Scientist: How can a helical minibinder grip a site that mixes greasy side chains with a strand's polar backbone? The target is a bacterial ATPase: MNKETLKYIIQNFHEKGIPFLYERKLKLPLKTKKVIAVIGIRRSGKTYLLFQTIKELMANNVPMDRIIYINFEDDRLFPVQLQSMDHILNAYYEIYPENLTAPKYIFLDEIQHIKNWEKYVRRILDTENITIYITGSSSALITQKISTALRGRVIHYEVFPLSFQEILQIKTFR

The starting binder is: MSEEEMLRLIEKLERIQYARNREIVRVAREFGNEESLENAEKSKEEISEFFADAREEVERRFQ

This is the structural model for those sequences.
């Protein structure tokens, strides 16, 4: 996972902004000392809840330069290793050195692709002025190992399809 | 897709969602995580409502 590639991804997200989305009734907290874990069947449903949350942050006067969004299914990041996860905040601080102590919001989408990701998440939870959102499979996010590693500082949210039409699009059943 | 095939798909998805919900409850109880327990209870109600609506939609399509 290359730091220069991470800078491109972070900056590109800031430039492109949030795509159109249908608002869910479910709302994630905007302030917490706990990791917010979003669990769901469909990648698009989980990702869109993160985008909804980013829109809510901006509506509450959080500038986009405080938002860090990384999708670990992005093959430009491969190979992904735990020791290269430090490149995420290093890349971010090279773009925005003024934000070192400012409140930041990090969105780690499909985090199950990183072996031992919970060690990084725990460290930044403890050391950074940061609110952490993660998504992934239920097997990756709701284990005893993960809860132990985070010392129970995780809040789980479940996402499921919004409509019958979305059910028909789920490839795992077709 | 036949009505029977759609209902089987809905049933399978519902079972998966409830199984996930139960696992969240199990872990949240182990760690005394009241926020996740509250979220899981709300989700359980939403799962029930969503899949009831999905079955009604199938019925409307295959009258």
């Amino acid at each position: 996972m290359n730091k220069e590639t991470l800078k491109y991804i972070i900056q590109n997200f800031h430039e492109k902004g949030i795509p159109f989305l249908y608002e869910r009734k479910l709302k994630l907290p905007l302030k917490t000392k706990k990791v917010i874990a979003v669990i769901g069947i469909r990648r698009s449903g989980k990702t869109y809840l993160l985008f909804q949350t980013i829109k809510e942050l901006m509506a509450n006067n959080v500038p986009m330069d405080r938002i860090i969004y990384i999708n670990f299914e992005d093959d430009r990041l491969f190979p992904v290793q735990l020791q290269s996860m430090d490149h995420i905040l290093n890349a971010y601080y090279e773009i925005y050195p003024e934000n070192l102590t400012a409140p930041k919001y990090i969105f780690l989408d499909e985090i199950q692709h990183i072996k031992n990701w919970e060690k990084y998440v725990r460290r930044i939870l403890d050391t950074e002025n940061i609110t952490i959102y993660i998504t992934g499979s239920s097997s990756a996010l709701i284990t005893q190992k993960i809860s132990t590693a985070l010392r129970g500082r995780v809040i789980h949210y479940e996402v499921f399809p919004l409509s019958f039409q979305e059910i028909l699009q789920i490839k795992t059943f077709r | 897709m036949s009505e029977e095939e759609m209902l089987r798909l809905i049933e399978k998805l519902e079972r998966i969602q409830y199984a996930r919900n139960r696992e969240i409850v199990r872990v949240a109880r182990e760690f005394g995580n009241e926020e996740s327990l509250e979220n899981a209870e709300k989700s359980k109600e939403e799962i029930s409502e969503f899949f009831a609506d999905a079955r009604e939609e199938v019925e409307r399509r295959f009258q």

Colleague: It must cover nonpolar surface while satisfying the polar groups it buries. All structures and binding effects here are predictions, not experimental findings. Mutated residues are the binder's, and the partners they touch are the target's.

Scientist: The first trial puts tryptophan in place of Phe50, which lies in helix 2 against target residues Phe160 to Ser163 and Ile167. True or false: this favors binding.

Colleague: True, as predicted, and it becomes the current lead. Trp50 hydrogen-bonds to the Pro161 backbone, which phenylalanine cannot do and which may explain the gain.

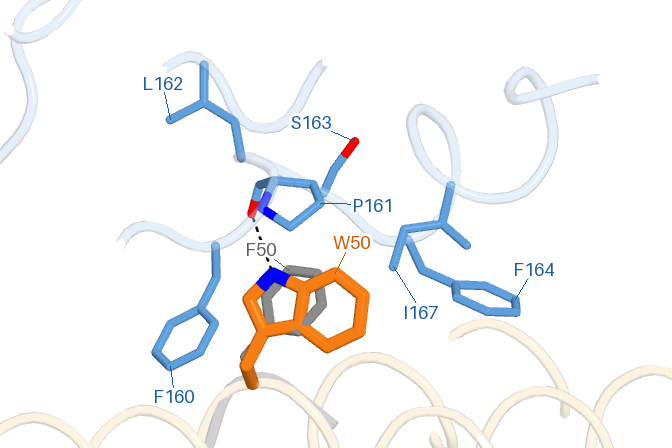
Tryptophan (orange) in place of Phe50 (gray), with target residues including Pro161 in blue. Dashes in these pictures mark polar contacts in a single prediction; only those that persist from model to model count as bonds in the text.

Scientist: Evaluate lysine in place of Arg20, which touches target Ile39, Ser138 and Ile142 from helix 1.

Colleague: It probably underperforms the current lead. Lysine keeps only Ser138, perhaps because it lacks arginine's broad, flat tip.

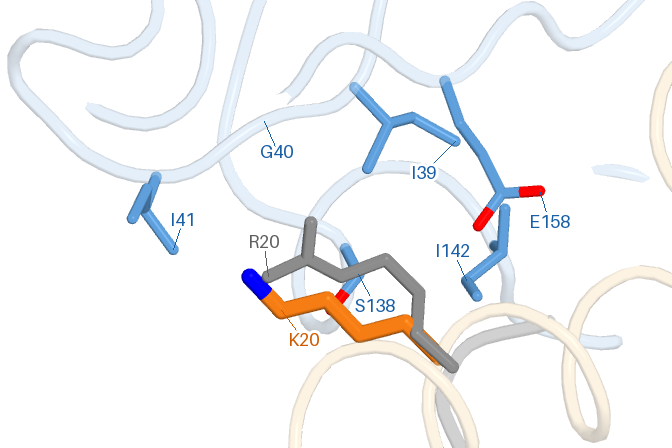
Lysine in place of Arg20, near target Ile39, Ser138 and Ile142.

Scientist: Is binding worse with phenylalanine in place of Ala54, which rests against Phe164?

Colleague: Yes, it is predicted to be. The ring still meets Phe164, but contacts shift elsewhere and binder Ser43 loses its hydrogen bond to Glu158. The bulk may disturb the fit.

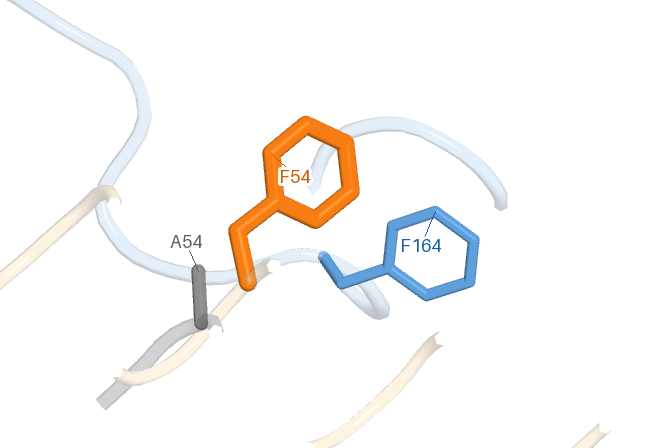
Phenylalanine in place of Ala54, beside target Phe164.

Scientist: Take leucine in place of Met6, alanine in place of Asn33 and tyrosine in place of Glu46. The originals touch Leu168, hydrogen-bond to the Val154 backbone and touch Phe160, respectively. True or false: binding benefits.

Colleague: False; modelled binding weakens. Leu6 adds Phe164 and Tyr46 keeps Phe160, but Ala33 only grazes Val154. Losing that bond without new packing may contribute.

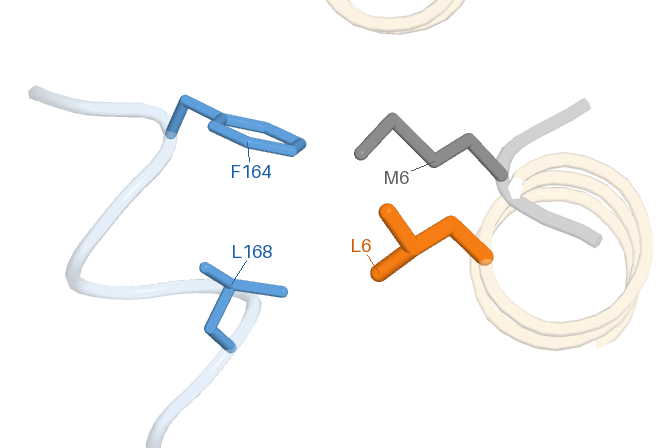
Leucine in place of Met6, near target Phe164 and Leu168.

Scientist: Assess isoleucine in place of Lys12, aspartate in place of Glu30, alanine in place of Ser36 and glutamine in place of Glu46. Lys12 has no lasting partner, Glu30 hydrogen-bonds to Gln144, Ser36 bonds to His156, and Glu46 touches Phe160.

Colleague: It probably falls far below the current lead, with no reliable binding arrangement. Removing serine's hydroxyl is one possible cause.

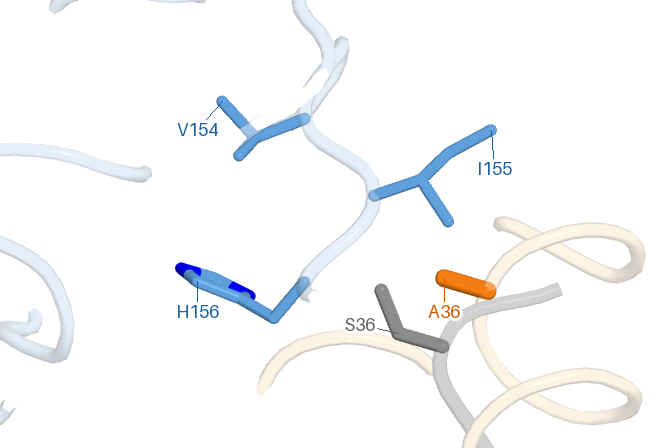
Alanine in place of Ser36, near target His156.

Scientist: Is binding worse with aspartate in place of Asn33, arginine in place of Ser36 and leucine in place of Glu57? They currently meet Val154, His156 and Phe164.

Colleague: Yes, far worse in the prediction, and the binder's placement is uncertain. Arginine may be too large beside the strand, though it isn't tested alone.

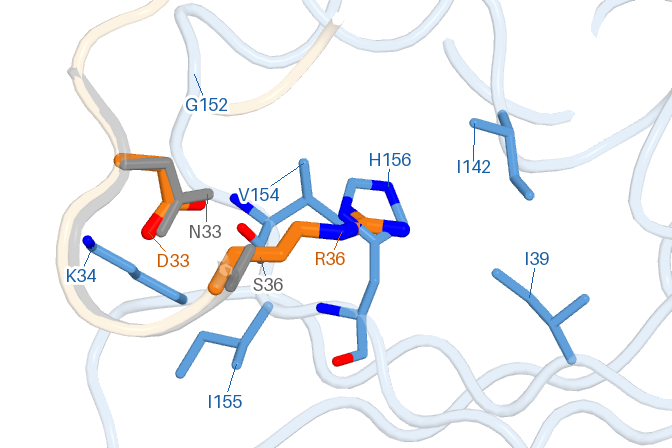
Arginine in place of Ser36 and aspartate in place of Asn33, overlaid on the earlier pose near target Val154 and His156.

Scientist: True or false: valine in place of Ile10, which touches Phe164, plus histidine in place of Gln17, which touches Phe160, favors binding.

Colleague: False; expected binding declines. Both keep their partners, so the contacts don't explain it.

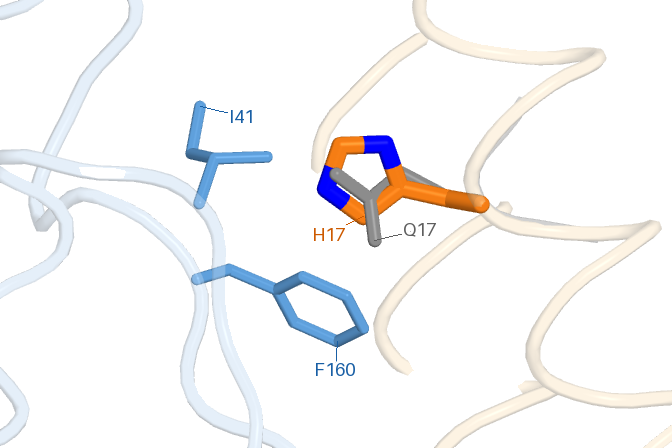
Histidine in place of Gln17, near target Ile41 and Phe160.

Scientist: Evaluate serine in place of Glu30, asparagine in place of Ser43 and tyrosine in place of Arg61. The first two positions hydrogen-bond to Gln144 and Glu158; Arg61 brushes Gln165 and Leu168.

Colleague: It probably does far worse than the current lead. No dependable complex emerges, so blaming lost hydrogen bonds is only a guess.

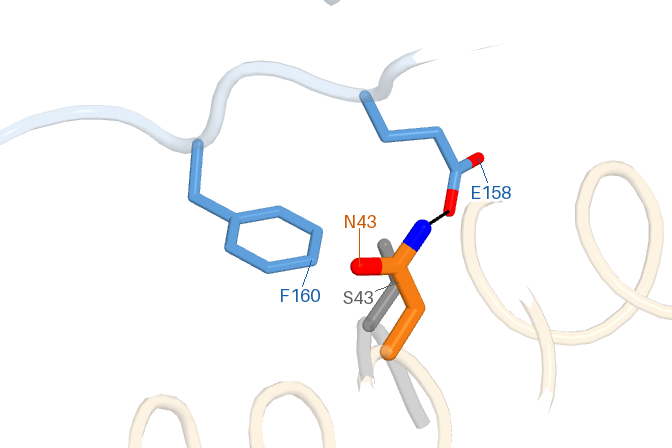
Asparagine in place of Ser43, near target Glu158 and Phe160.

Scientist: Does leucine in place of Asn33, the loop residue bonded to the Val154 backbone, make a worse binder?

Colleague: No, predicted binding improves, making this the current lead. Leu33 settles against Gly152, suggesting that nonpolar packing can outweigh that hydrogen bond.

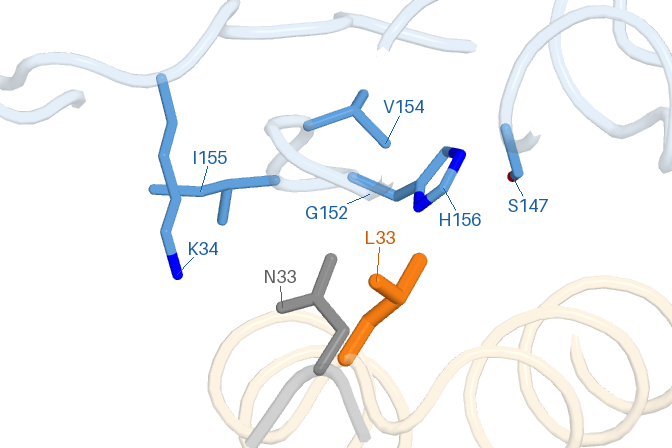
Leucine in place of Asn33, near target Gly152 and Val154.

Scientist: True or false: binding benefits from valine in place of Ile10, now against Ile167, and methionine in place of Ile47, against Phe160.

Colleague: True in the model, and both carry forward. Val10 skims Phe164, while Met47 stays on Phe160. Flexible methionine may fit that ring better, but neither mutation is isolated.

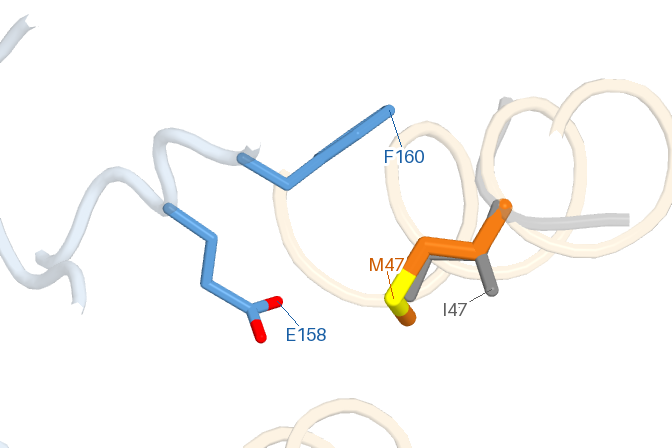
Methionine in place of Ile47, near target Phe160.

Scientist: Evaluate restoring phenylalanine in place of Trp50, which now hydrogen-bonds to the Pro161 and Leu162 backbones.

Colleague: It probably matches the current lead, which keeps tryptophan. The bonds vanish but the packing remains, so aromatic coverage seems sufficient in this background.

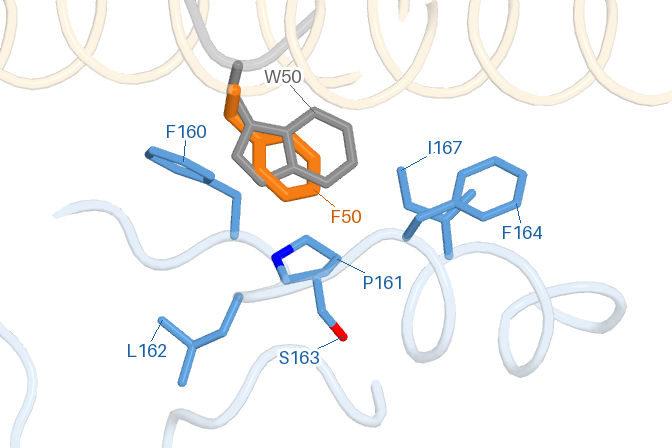
Phenylalanine in place of Trp50, near target Pro161 and Leu162.

Scientist: Consider threonine in place of both Arg20 and Ser43, leucine in place of Ile24 and tyrosine in place of Phe51. Arg20 touches target Ile39 and Ser138, Ser43 touches Glu158, and Ile24 touches Ile142, His156 and Glu158. Phe51 lacks a consistent partner. Is binding worse?

Colleague: No, computed binding improves, and all four are kept. Thr20 retains Ser138, Leu24 retains its partners, Thr43 adds Phe160, and Tyr51 reaches Phe160 and Pro161. Fuller coverage of that patch may be responsible.

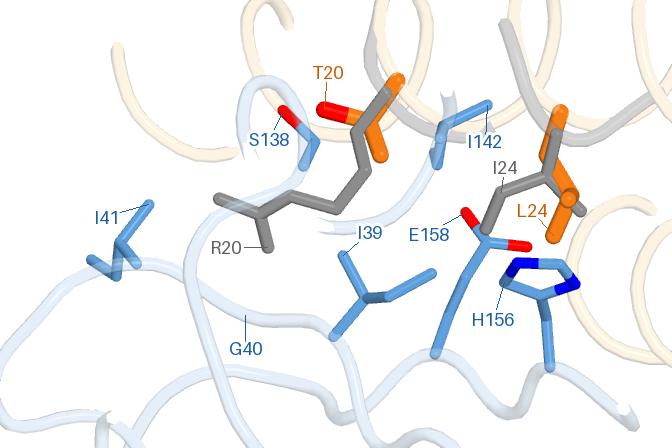
Threonine in place of Arg20 and leucine in place of Ile24, near target Ser138 and Ile142.

Scientist: Take tryptophan in place of Leu13, tyrosine in place of Trp50 and alanine in place of Glu57. Leu13 touches Pro161, Trp50 touches Phe160 and Pro161, and Glu57 touches Phe164. True or false: these favor binding.

Colleague: True, by prediction, and this becomes the current lead. Trp13 spans target Ile41, Arg42 and Pro161, Tyr50 hydrogen-bonds to the Leu162 backbone, and Ala57 loses contact. The wider reach of Trp13 plausibly contributes.

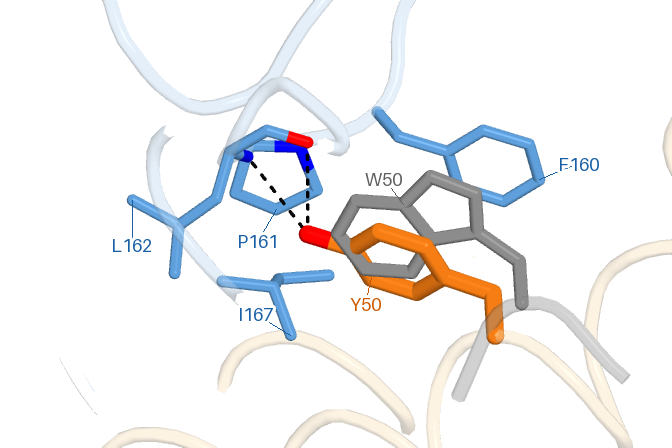
Tyrosine in place of Trp50, near target Phe160, Pro161 and Leu162.

Scientist: Assess tyrosine in place of both Phe31 and Met47, glutamine in place of Ser36 and histidine in place of Thr43. Phe31 meets Gln144 and Ser147, Ser36 bonds to His156, and the others share Phe160, with Thr43 also on Glu158.

Colleague: It probably trails the current lead badly, and its docking is unresolved. Every replacement is larger, so crowding is plausible.

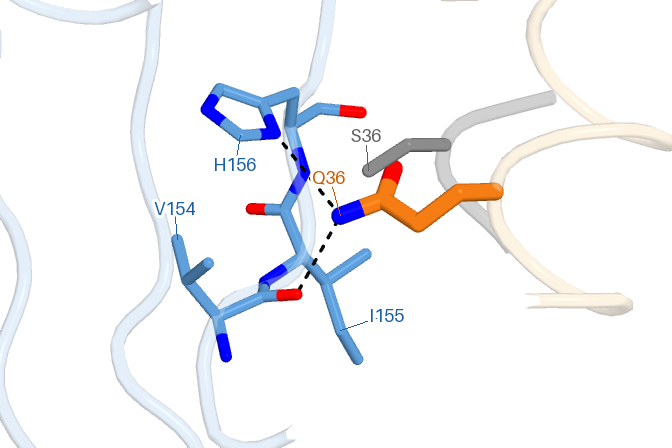
Glutamine in place of Ser36, near target His156.

Scientist: Is binding worse with arginine in place of Asn21, which hydrogen-bonds to and lies against Glu158?

Colleague: Yes, predicted binding drops. Arginine hardly contacts Glu158, suggesting that hydrogen-bond geometry matters more here than opposite charge.

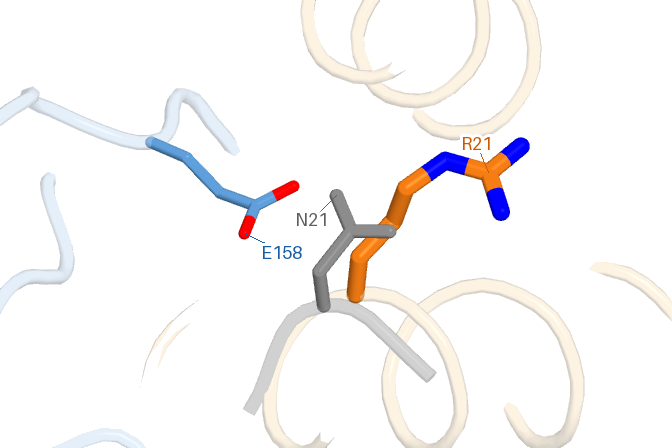
Arginine in place of Asn21, beside target Glu158.

Scientist: True or false: arginine in place of both Thr20, on Ser138, and Leu24, on Ile142, His156 and Glu158, favors binding.

Colleague: False; modelled binding is far weaker, with no trustworthy placement. Earlier leads tolerate Arg20, so suspicion falls on burying a charge at position 24.

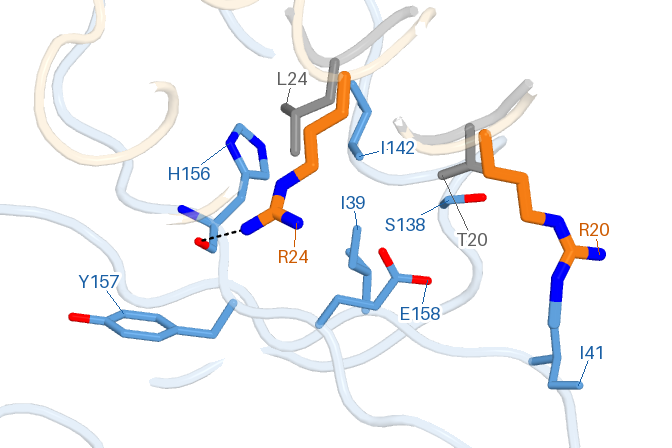
Arginine in place of Thr20 and Leu24, near target Ser138, Ile142 and His156.

Scientist: Evaluate phenylalanine in place of Leu33, tyrosine in place of Glu46 and alanine in place of Tyr51. Leu33 touches Gly152, Glu46 touches Phe160, and Tyr51 covers Phe160 and Pro161.

Colleague: It probably underperforms by a wide margin, and the bound structure is unclear. Crowding the loop or uncovering Pro161 could contribute, as could Tyr46, present in an earlier losing trial.

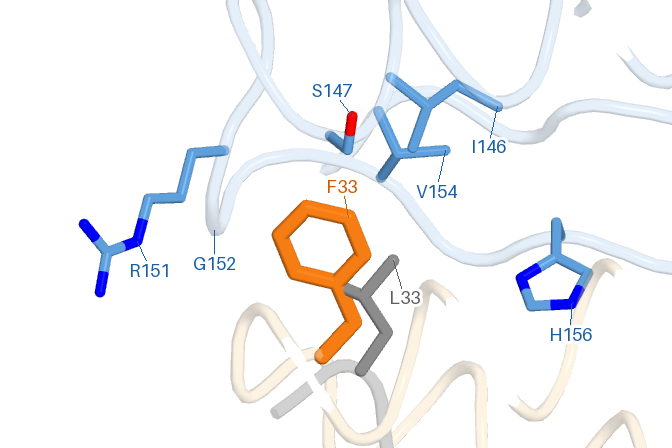
Phenylalanine in place of Leu33, near target Gly152.

Scientist: Is binding worse with lysine in place of Thr43, which touches Glu158 and Phe160?

Colleague: No, it is expected to be about the same, so threonine stays. Lysine keeps both partners and hydrogen-bonds to the Glu158 backbone, a gain perhaps offset by immobilizing a flexible chain.

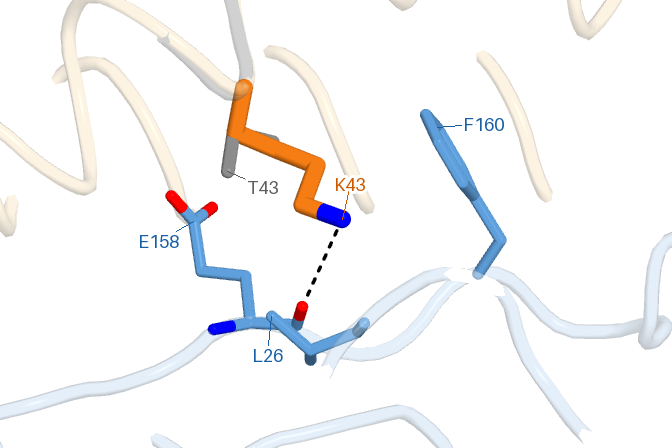
Lysine in place of Thr43, near target Glu158 and Phe160.

Scientist: Which design is best overall?

Colleague: The lead from the thirteenth trial, predicted to bind far better than the start. It carries Val10, Trp13, Thr20, Leu24, Leu33, Thr43, Met47, Tyr50, Tyr51 and Ala57: MSEEEMLRLVEKWERIQYATNRELVRVAREFGLEESLENAEKTKEEMSEYYADAREAVERRFQ

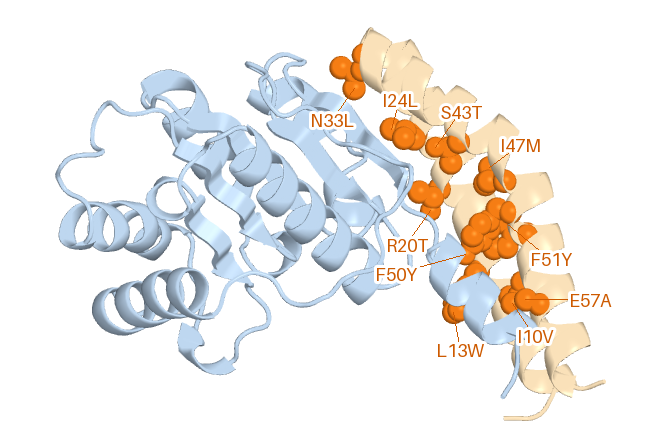
The final complex, with the target pale blue, the binder pale orange and side chains that differ from the start as orange spheres.

Scientist: What does this target want from a binder?

Colleague: The predictions favor broad coverage around target Phe160 and Pro161, with aromatics at binder positions 13, 50 and 51 and methionine at 47, although most of these arrive in groups. They also favor aliphatic side chains at 24, against Ile142, and at 33, against Gly152.

Along the strand, they favor compact hydrogen-bonding residues: binder Asn21 for target Glu158, and binder Ser36 for target His156, beside the never-mutated Asn39. Every trial replacing Ser36 fares far worse, though always with other mutations. The predictions argue against arginine at 21 or 24 and a bulky ring at 54, and against assuming that an extra hydrogen bond means tighter binding.